Side-chain choices in a minibinder against RsfS

The target is the ribosomal silencing factor RsfS, a bacterial protein that keeps the ribosomal subunits from joining. The site spans a face of its beta sheet, the neighboring loops and a helical patch rich in aromatic residues and leucines.

Target sequence: MRAPTLAKRIAELTLSKKAQDVVIMDLRGLTSIADFFVVCSADSDPQVRAIADAVEEGMDKKGSVPWHRESGSANWVLLDYVDVVLHVFHKNTRPFYNLEKLWGDAVFEHVSDEKPAPAKTRSRTARPAAKAKPRRRIAS

Starting binder, 81 residues: QRRGKAYRLFKKGLERPGPGPKNEITMLAGVVERNPDEFSKETYDELMSLIRKARRSKDEKEIKEASERFNKIARDWVESQ

The binder's second helix lies across the site, flanked by contacts from its other helices and loops. All structures and outcomes here are computed rather than measured, so read each effect on binding as a prediction. Each round makes substitutions in the template, meaning the best design so far.

Against the starting template, P19V/G30K/R56Q likely loses on binding by a wide margin. The binder's loop residue Pro19 originally rests on target Gly72, Ser73 and Trp76, while its Gly30 and Arg56 only graze the surface. The variant cannot be placed reliably, so its contacts offer no explanation, and it is set aside.

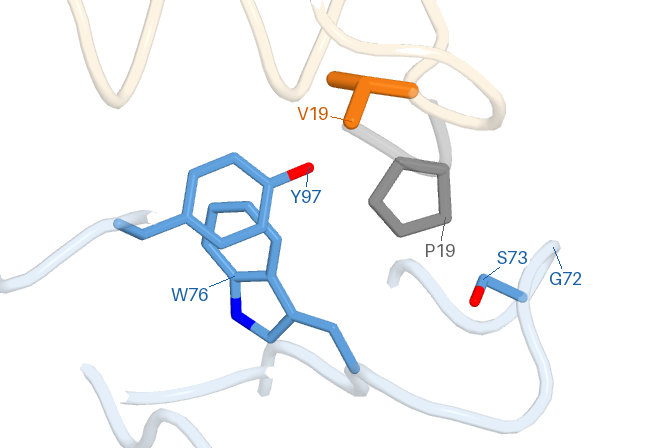
P19V, laid onto the earlier pose, with the old side chain gray, the new one orange, and target Gly72, Ser73, Trp76 and Tyr97 blue. In every panel, a dashed line is a polar contact in that particular model; the text goes by what most predictions agree on, which may be fewer bonds.

After N23A, the binder is predicted to show a large gain in affinity over the template. Asn23, in the binder's second helix, presses against target Glu70 and Trp76. Alanine keeps the Trp76 contact, and its backbone hydrogen-bonds to Glu70. A small nonpolar group probably fits here without the cost of burying an amide. This variant becomes the template.

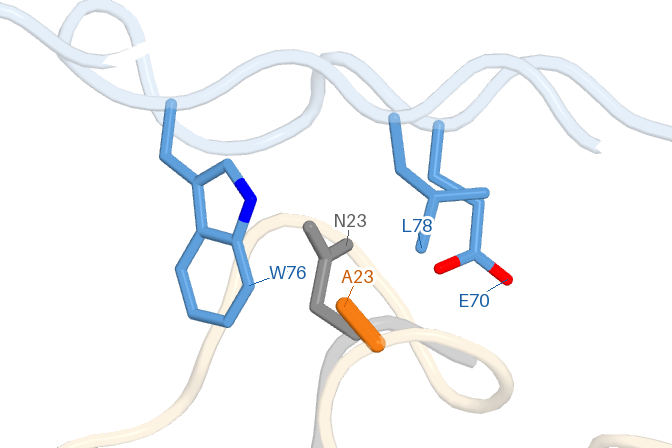
N23A beside target Glu70, Trp76 and Leu78.

The R56E/I63V variant looks like a worse binder than the template in the model. In the binder's fourth helix, Ile63 leans on target His68, whereas the shorter valine only brushes Trp67. Binder Glu56 also loses the arginine's faint touch on Trp67. Lost packing or the charge reversal could be responsible, and neither substitution is kept.

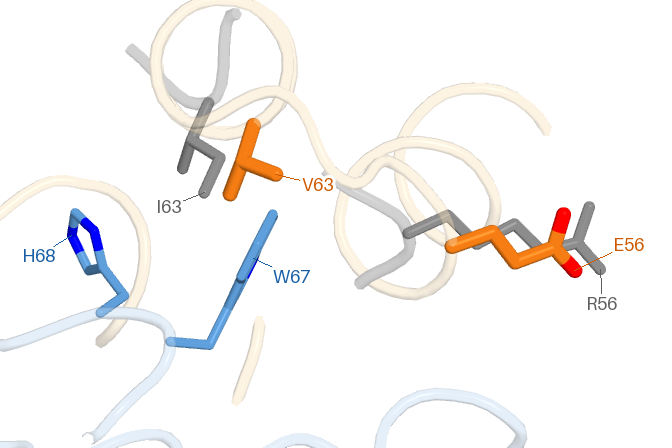
R56E/I63V near target Trp67 and His68.

As a variant of the template, P19L/E33R/I51V is predicted to be a much weaker binder. Leucine reaches target Trp76 and Tyr97 but gives up proline's backbone hydrogen bond with Gly72. Binder Arg33 trades glutamate's hydrogen bonds to target Thr31 and Ser32 for one to the Leu30 backbone and a salt bridge with Asp105. Binder position 51 still meets target Ile33. The new contacts apparently cannot replace the old, and the template stands.

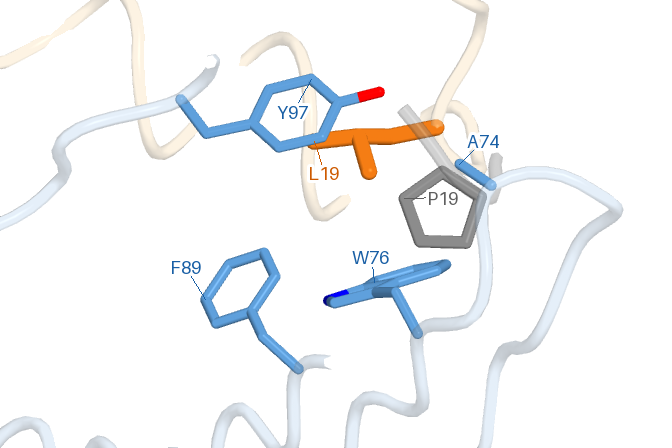
P19L, with the old binder laid onto the new pose, near target Trp76, Phe89 and Tyr97.

K12E/A23F/M27L, when placed in the template, shifts predicted binding very unfavorably. Binder Phe23 extends to target His87, Phe89, Tyr97 and Leu99, while binder Leu27 loses methionine's contact with Tyr97. In the binder's first helix, position 12 leaves target Phe96 for a salt bridge with Lys101. The pose moves and binder Pro19 loses its bond to target Gly72, perhaps because the new ring needs too much room. None is kept.

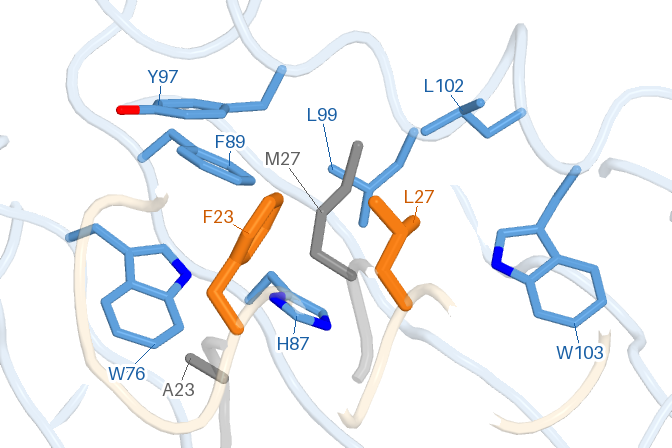
A23F and M27L among target Trp76, His87, Phe89, Tyr97, Leu99 and Leu102.

Relative to the template, G30E/E33Y/K58R is expected to make a far poorer binder. Binder position 30, formerly a glycine hardly in contact, now sets a carboxylate against target Leu102 and Trp103, probably an uncomfortable place for a charge. Binder Tyr33 bonds to the target's Leu30 backbone instead of Thr31 and Ser32, and binder Arg58 rests on target Trp67 as lysine does. The template is unchanged.

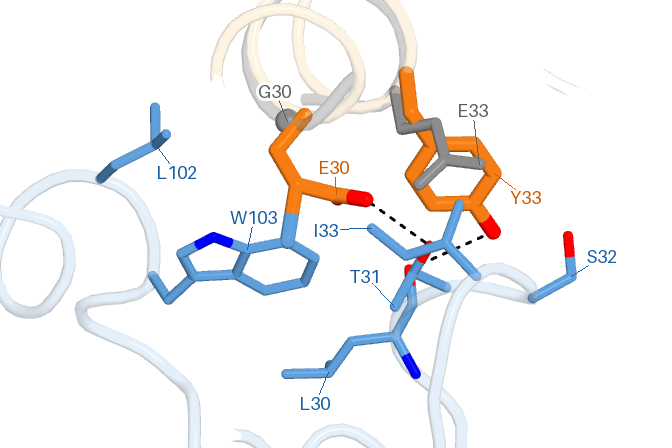
G30E and E33Y near target Leu30, Thr31, Ser32, Leu102 and Trp103.

Against the template, K22L likely loses on binding. Lys22, early in the binder's second helix, lies on target Leu78 and forms a salt bridge with Asp80. Leucine keeps the backbone hydrogen bond to target Glu70 but turns to His68 and Glu70 for packing. Binder Arg55 takes over the salt bridge, apparently without making up the difference, so lysine stays for the next round.

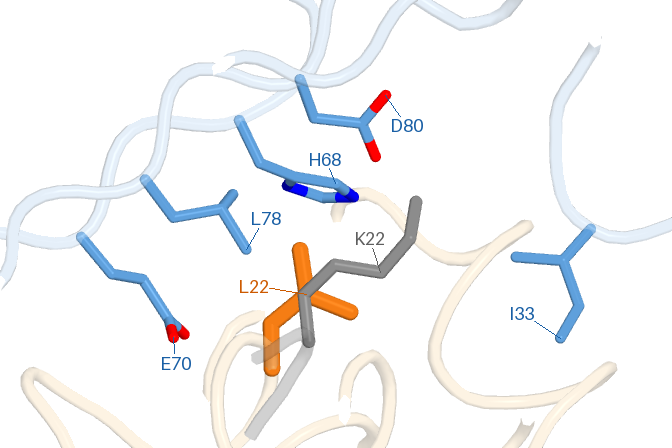
K22L beside target His68, Glu70, Leu78 and Asp80.

After P21A/A23F/M48I, the binder is predicted to show a large loss in affinity. Phenylalanine again reaches target Phe89, Tyr97 and Leu99, and binder Pro19 lets go of the target's Ser71 to Ser73 loop. Binder Ala21 gains a backbone bond to target Glu70, while binder position 48 loses a marginal contact. The repeated loop disturbance suggests excess bulk at position 23, though A23F is not isolated. The variant is dropped.

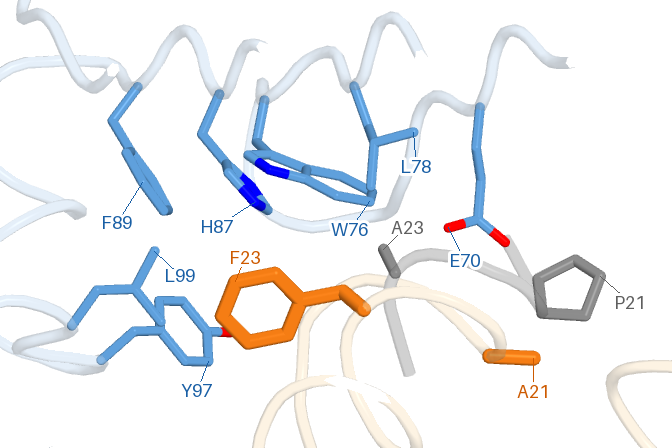
P21A and A23F near target Glu70, Trp76, Phe89, Tyr97 and Leu99.

The M27F variant looks like neither a better nor a worse binder than the template in the model. From the binder's second helix, methionine and phenylalanine both cover target Tyr97, Leu99 and Leu102. This hydrophobic patch seems to accept either shape, and the template stays as it is.

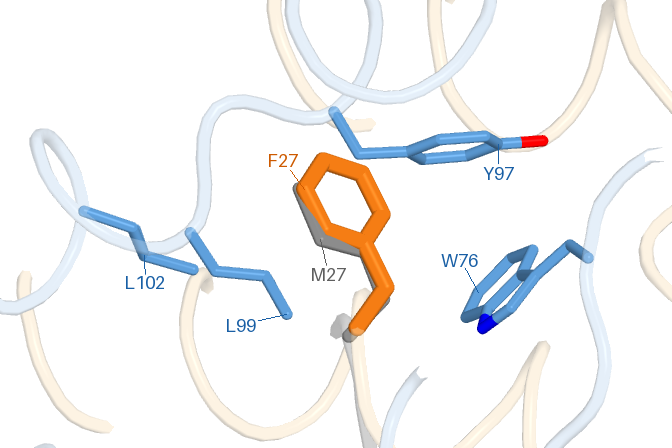
M27F against target Trp76, Tyr97, Leu99 and Leu102.

As a variant of the template, G30L/E33T is predicted to be about equally effective. Leucine fills space against target Ile33, Phe37 and Trp103 that glycine leaves open. Threonine keeps a hydrogen bond to target Thr31 but loses glutamate's bonds to Ser32. A gain and a loss may cancel here, and neither substitution is carried forward.

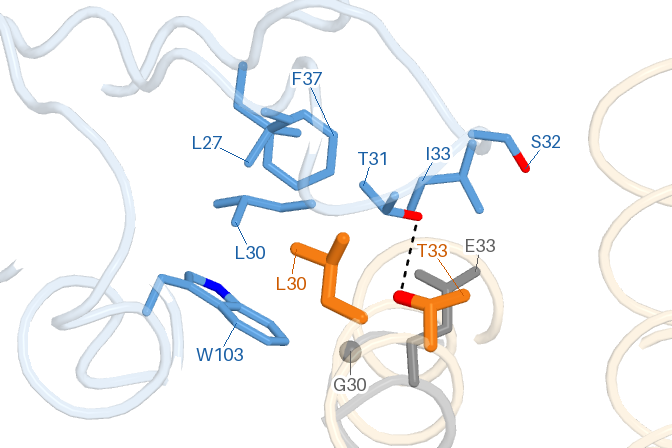
G30L/E33T near target Thr31, Ser32, Ile33, Phe37 and Trp103.

P19I/K22R, when placed in the template, sharply weakens predicted binding. Arginine preserves lysine's salt bridge with target Asp80 and lies along Trp67 and His68. Isoleucine retains only target Trp76, losing proline's hold on the stretch from Glu70 to Ser73. That loss is the likelier cause, and the pair is discarded.

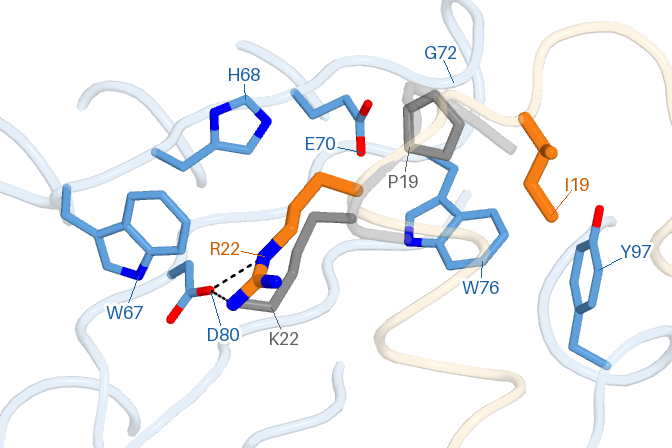
P19I/K22R near target His68, Glu70, Gly72, Trp76 and Asp80.

Relative to the template, P19I/E33Q is expected to make a much poorer binder. Isoleucine touches target Trp76 and Tyr97 but again lacks the backbone bond with Gly72. Glutamine bonds to target Thr31 but not Ser32. Proline's ring may shape the binder's loop in a way that hydrophobicity alone cannot. The template holds.

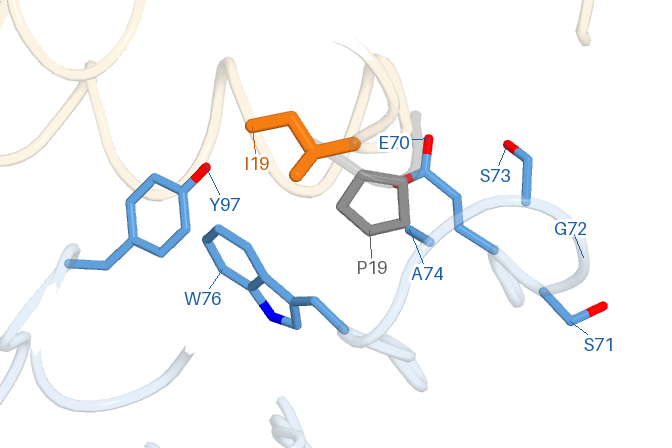
P19I beside target Glu70, Gly72, Ser73, Trp76 and Tyr97.

Against the template, V31I/S57T/D59R likely wins on binding. The local contacts do not explain why: binder position 31 still skims target Leu102, loop position 57 keeps its backbone bond to target His68, and position 59 remains at that histidine's fringe. Elsewhere, binder Pro17 gains a backbone bond to target Tyr97, while binder Lys12 loses its bond to target Phe96. All three substitutions enter the template, with no way to divide the credit.

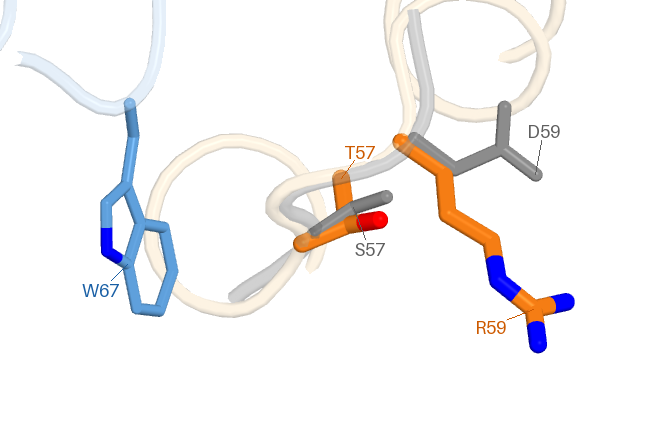
S57T and D59R near target Trp67.

After K22L/M27F, the binder is predicted to show a gain in affinity over this template. Leucine replaces the salt bridge to target Asp80 with packing against His68 and Asp80. Phenylalanine keeps target Tyr97 and Leu99 and exchanges Trp76 for Leu102. Binder Ala23 now reaches target Leu78, and binder Arg16 and Arg34 gain hydrogen bonds to target Thr93 and the Leu102 backbone, respectively. Since these substitutions separately lose and tie in the earlier template, their benefit seems to depend on each other or on the changed background. Both are carried forward.

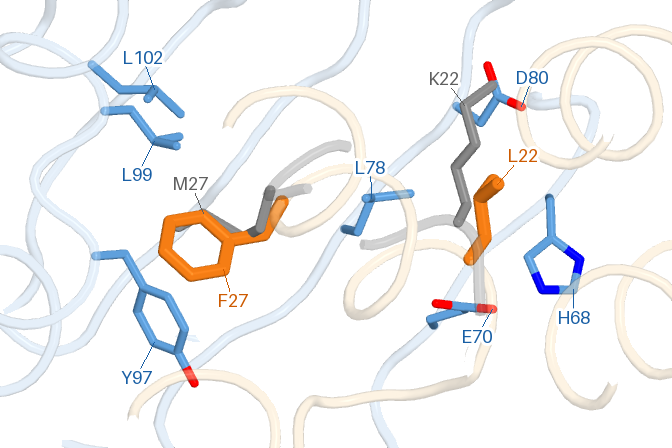
K22L/M27F among target His68, Asp80, Tyr97, Leu99 and Leu102.

The G18A/P19K/R56M variant looks like a worse binder than the template in the model. Alanine settles more firmly on target Trp76 than glycine does, but lysine only grazes Gly72 and Ser73, without proline's backbone bond. Binder position 56 stays marginal beside target Trp67. A loosened loop is again a plausible cause, and the variant is not kept.

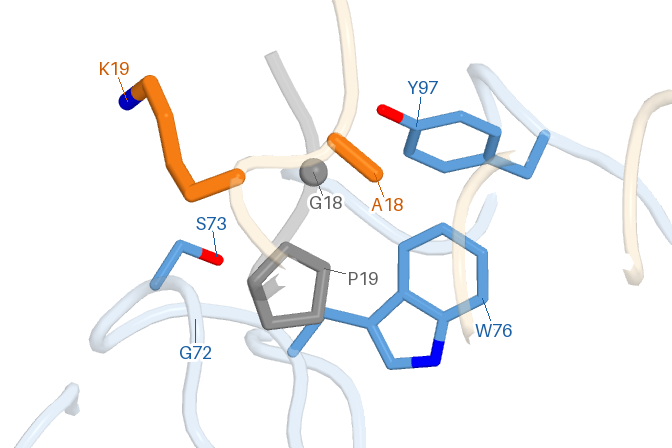
G18A and P19K, with the old binder laid onto the new pose, near target Gly72, Ser73 and Trp76.

As a variant of the template, A23S/N35Y/T57S is predicted to be a much weaker binder. Binder Ser23 keeps alanine's contacts and adds a hydrogen bond to target Glu70. Binder Tyr35 newly brushes target Leu102, and binder Ser57 gains backbone bonds to target Trp67 and His68. These contacts do not account for the loss, although burying a hydroxyl beside target Trp76 and Leu78 may be costly. The template remains.

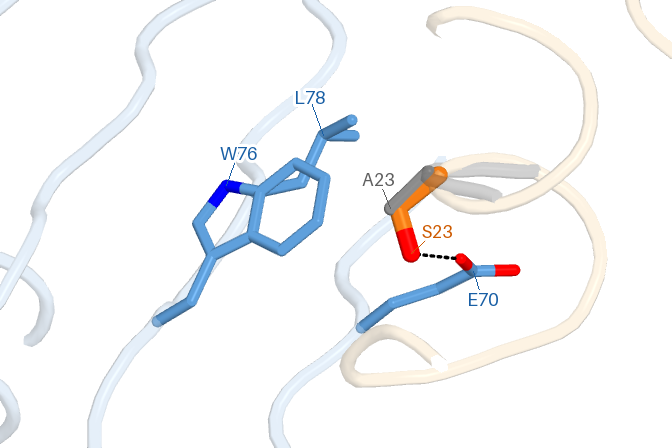
A23S beside target Glu70, Trp76 and Leu78.

The best design overall carries K22L/N23A/M27F/V31I/S57T/D59R. It has a confidently modeled interface and is predicted to bind far better than the start.

Final binder: QRRGKAYRLFKKGLERPGPGPLAEITFLAGIVERNPDEFSKETYDELMSLIRKARRTKREKEIKEASERFNKIARDWVESQ

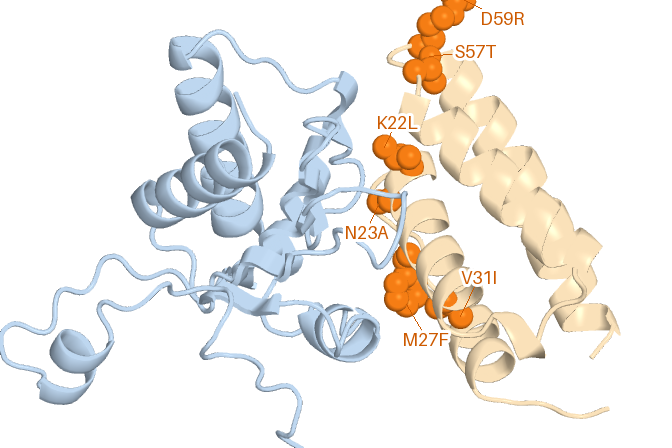
The final complex, with the target pale blue, the binder pale orange and side chains that differ from the start as orange spheres.

The predictions favor a close fit around target Glu70 and Trp76. At binder position 23 they prefer alanine, which alone gives a large gain over asparagine. At position 19 they prefer proline, with its backbone bonded to target Gly72. Binder position 27 suits a large hydrophobic side chain over target Tyr97, Leu99 and Leu102, and phenylalanine there is favored together with Leu22 in the background containing Ile31, Thr57 and Arg59.

Around this core, the favored design pairs binder Glu33 with target Thr31, binder Arg34 with target Asp105, and binder Arg55 with target Asp80. Binder Lys12 and Arg16 cover target Phe96, while binder Lys58 and Ile63 rest on target Trp67 and His68. The predictions argue against replacing the binder's Pro19, adding bulk or polarity at 23, putting a charge at 30, or shortening Ile63 while reversing the charge at 56. Most of these cautions come from combined substitutions, so they are less certain than the preference for Ala23.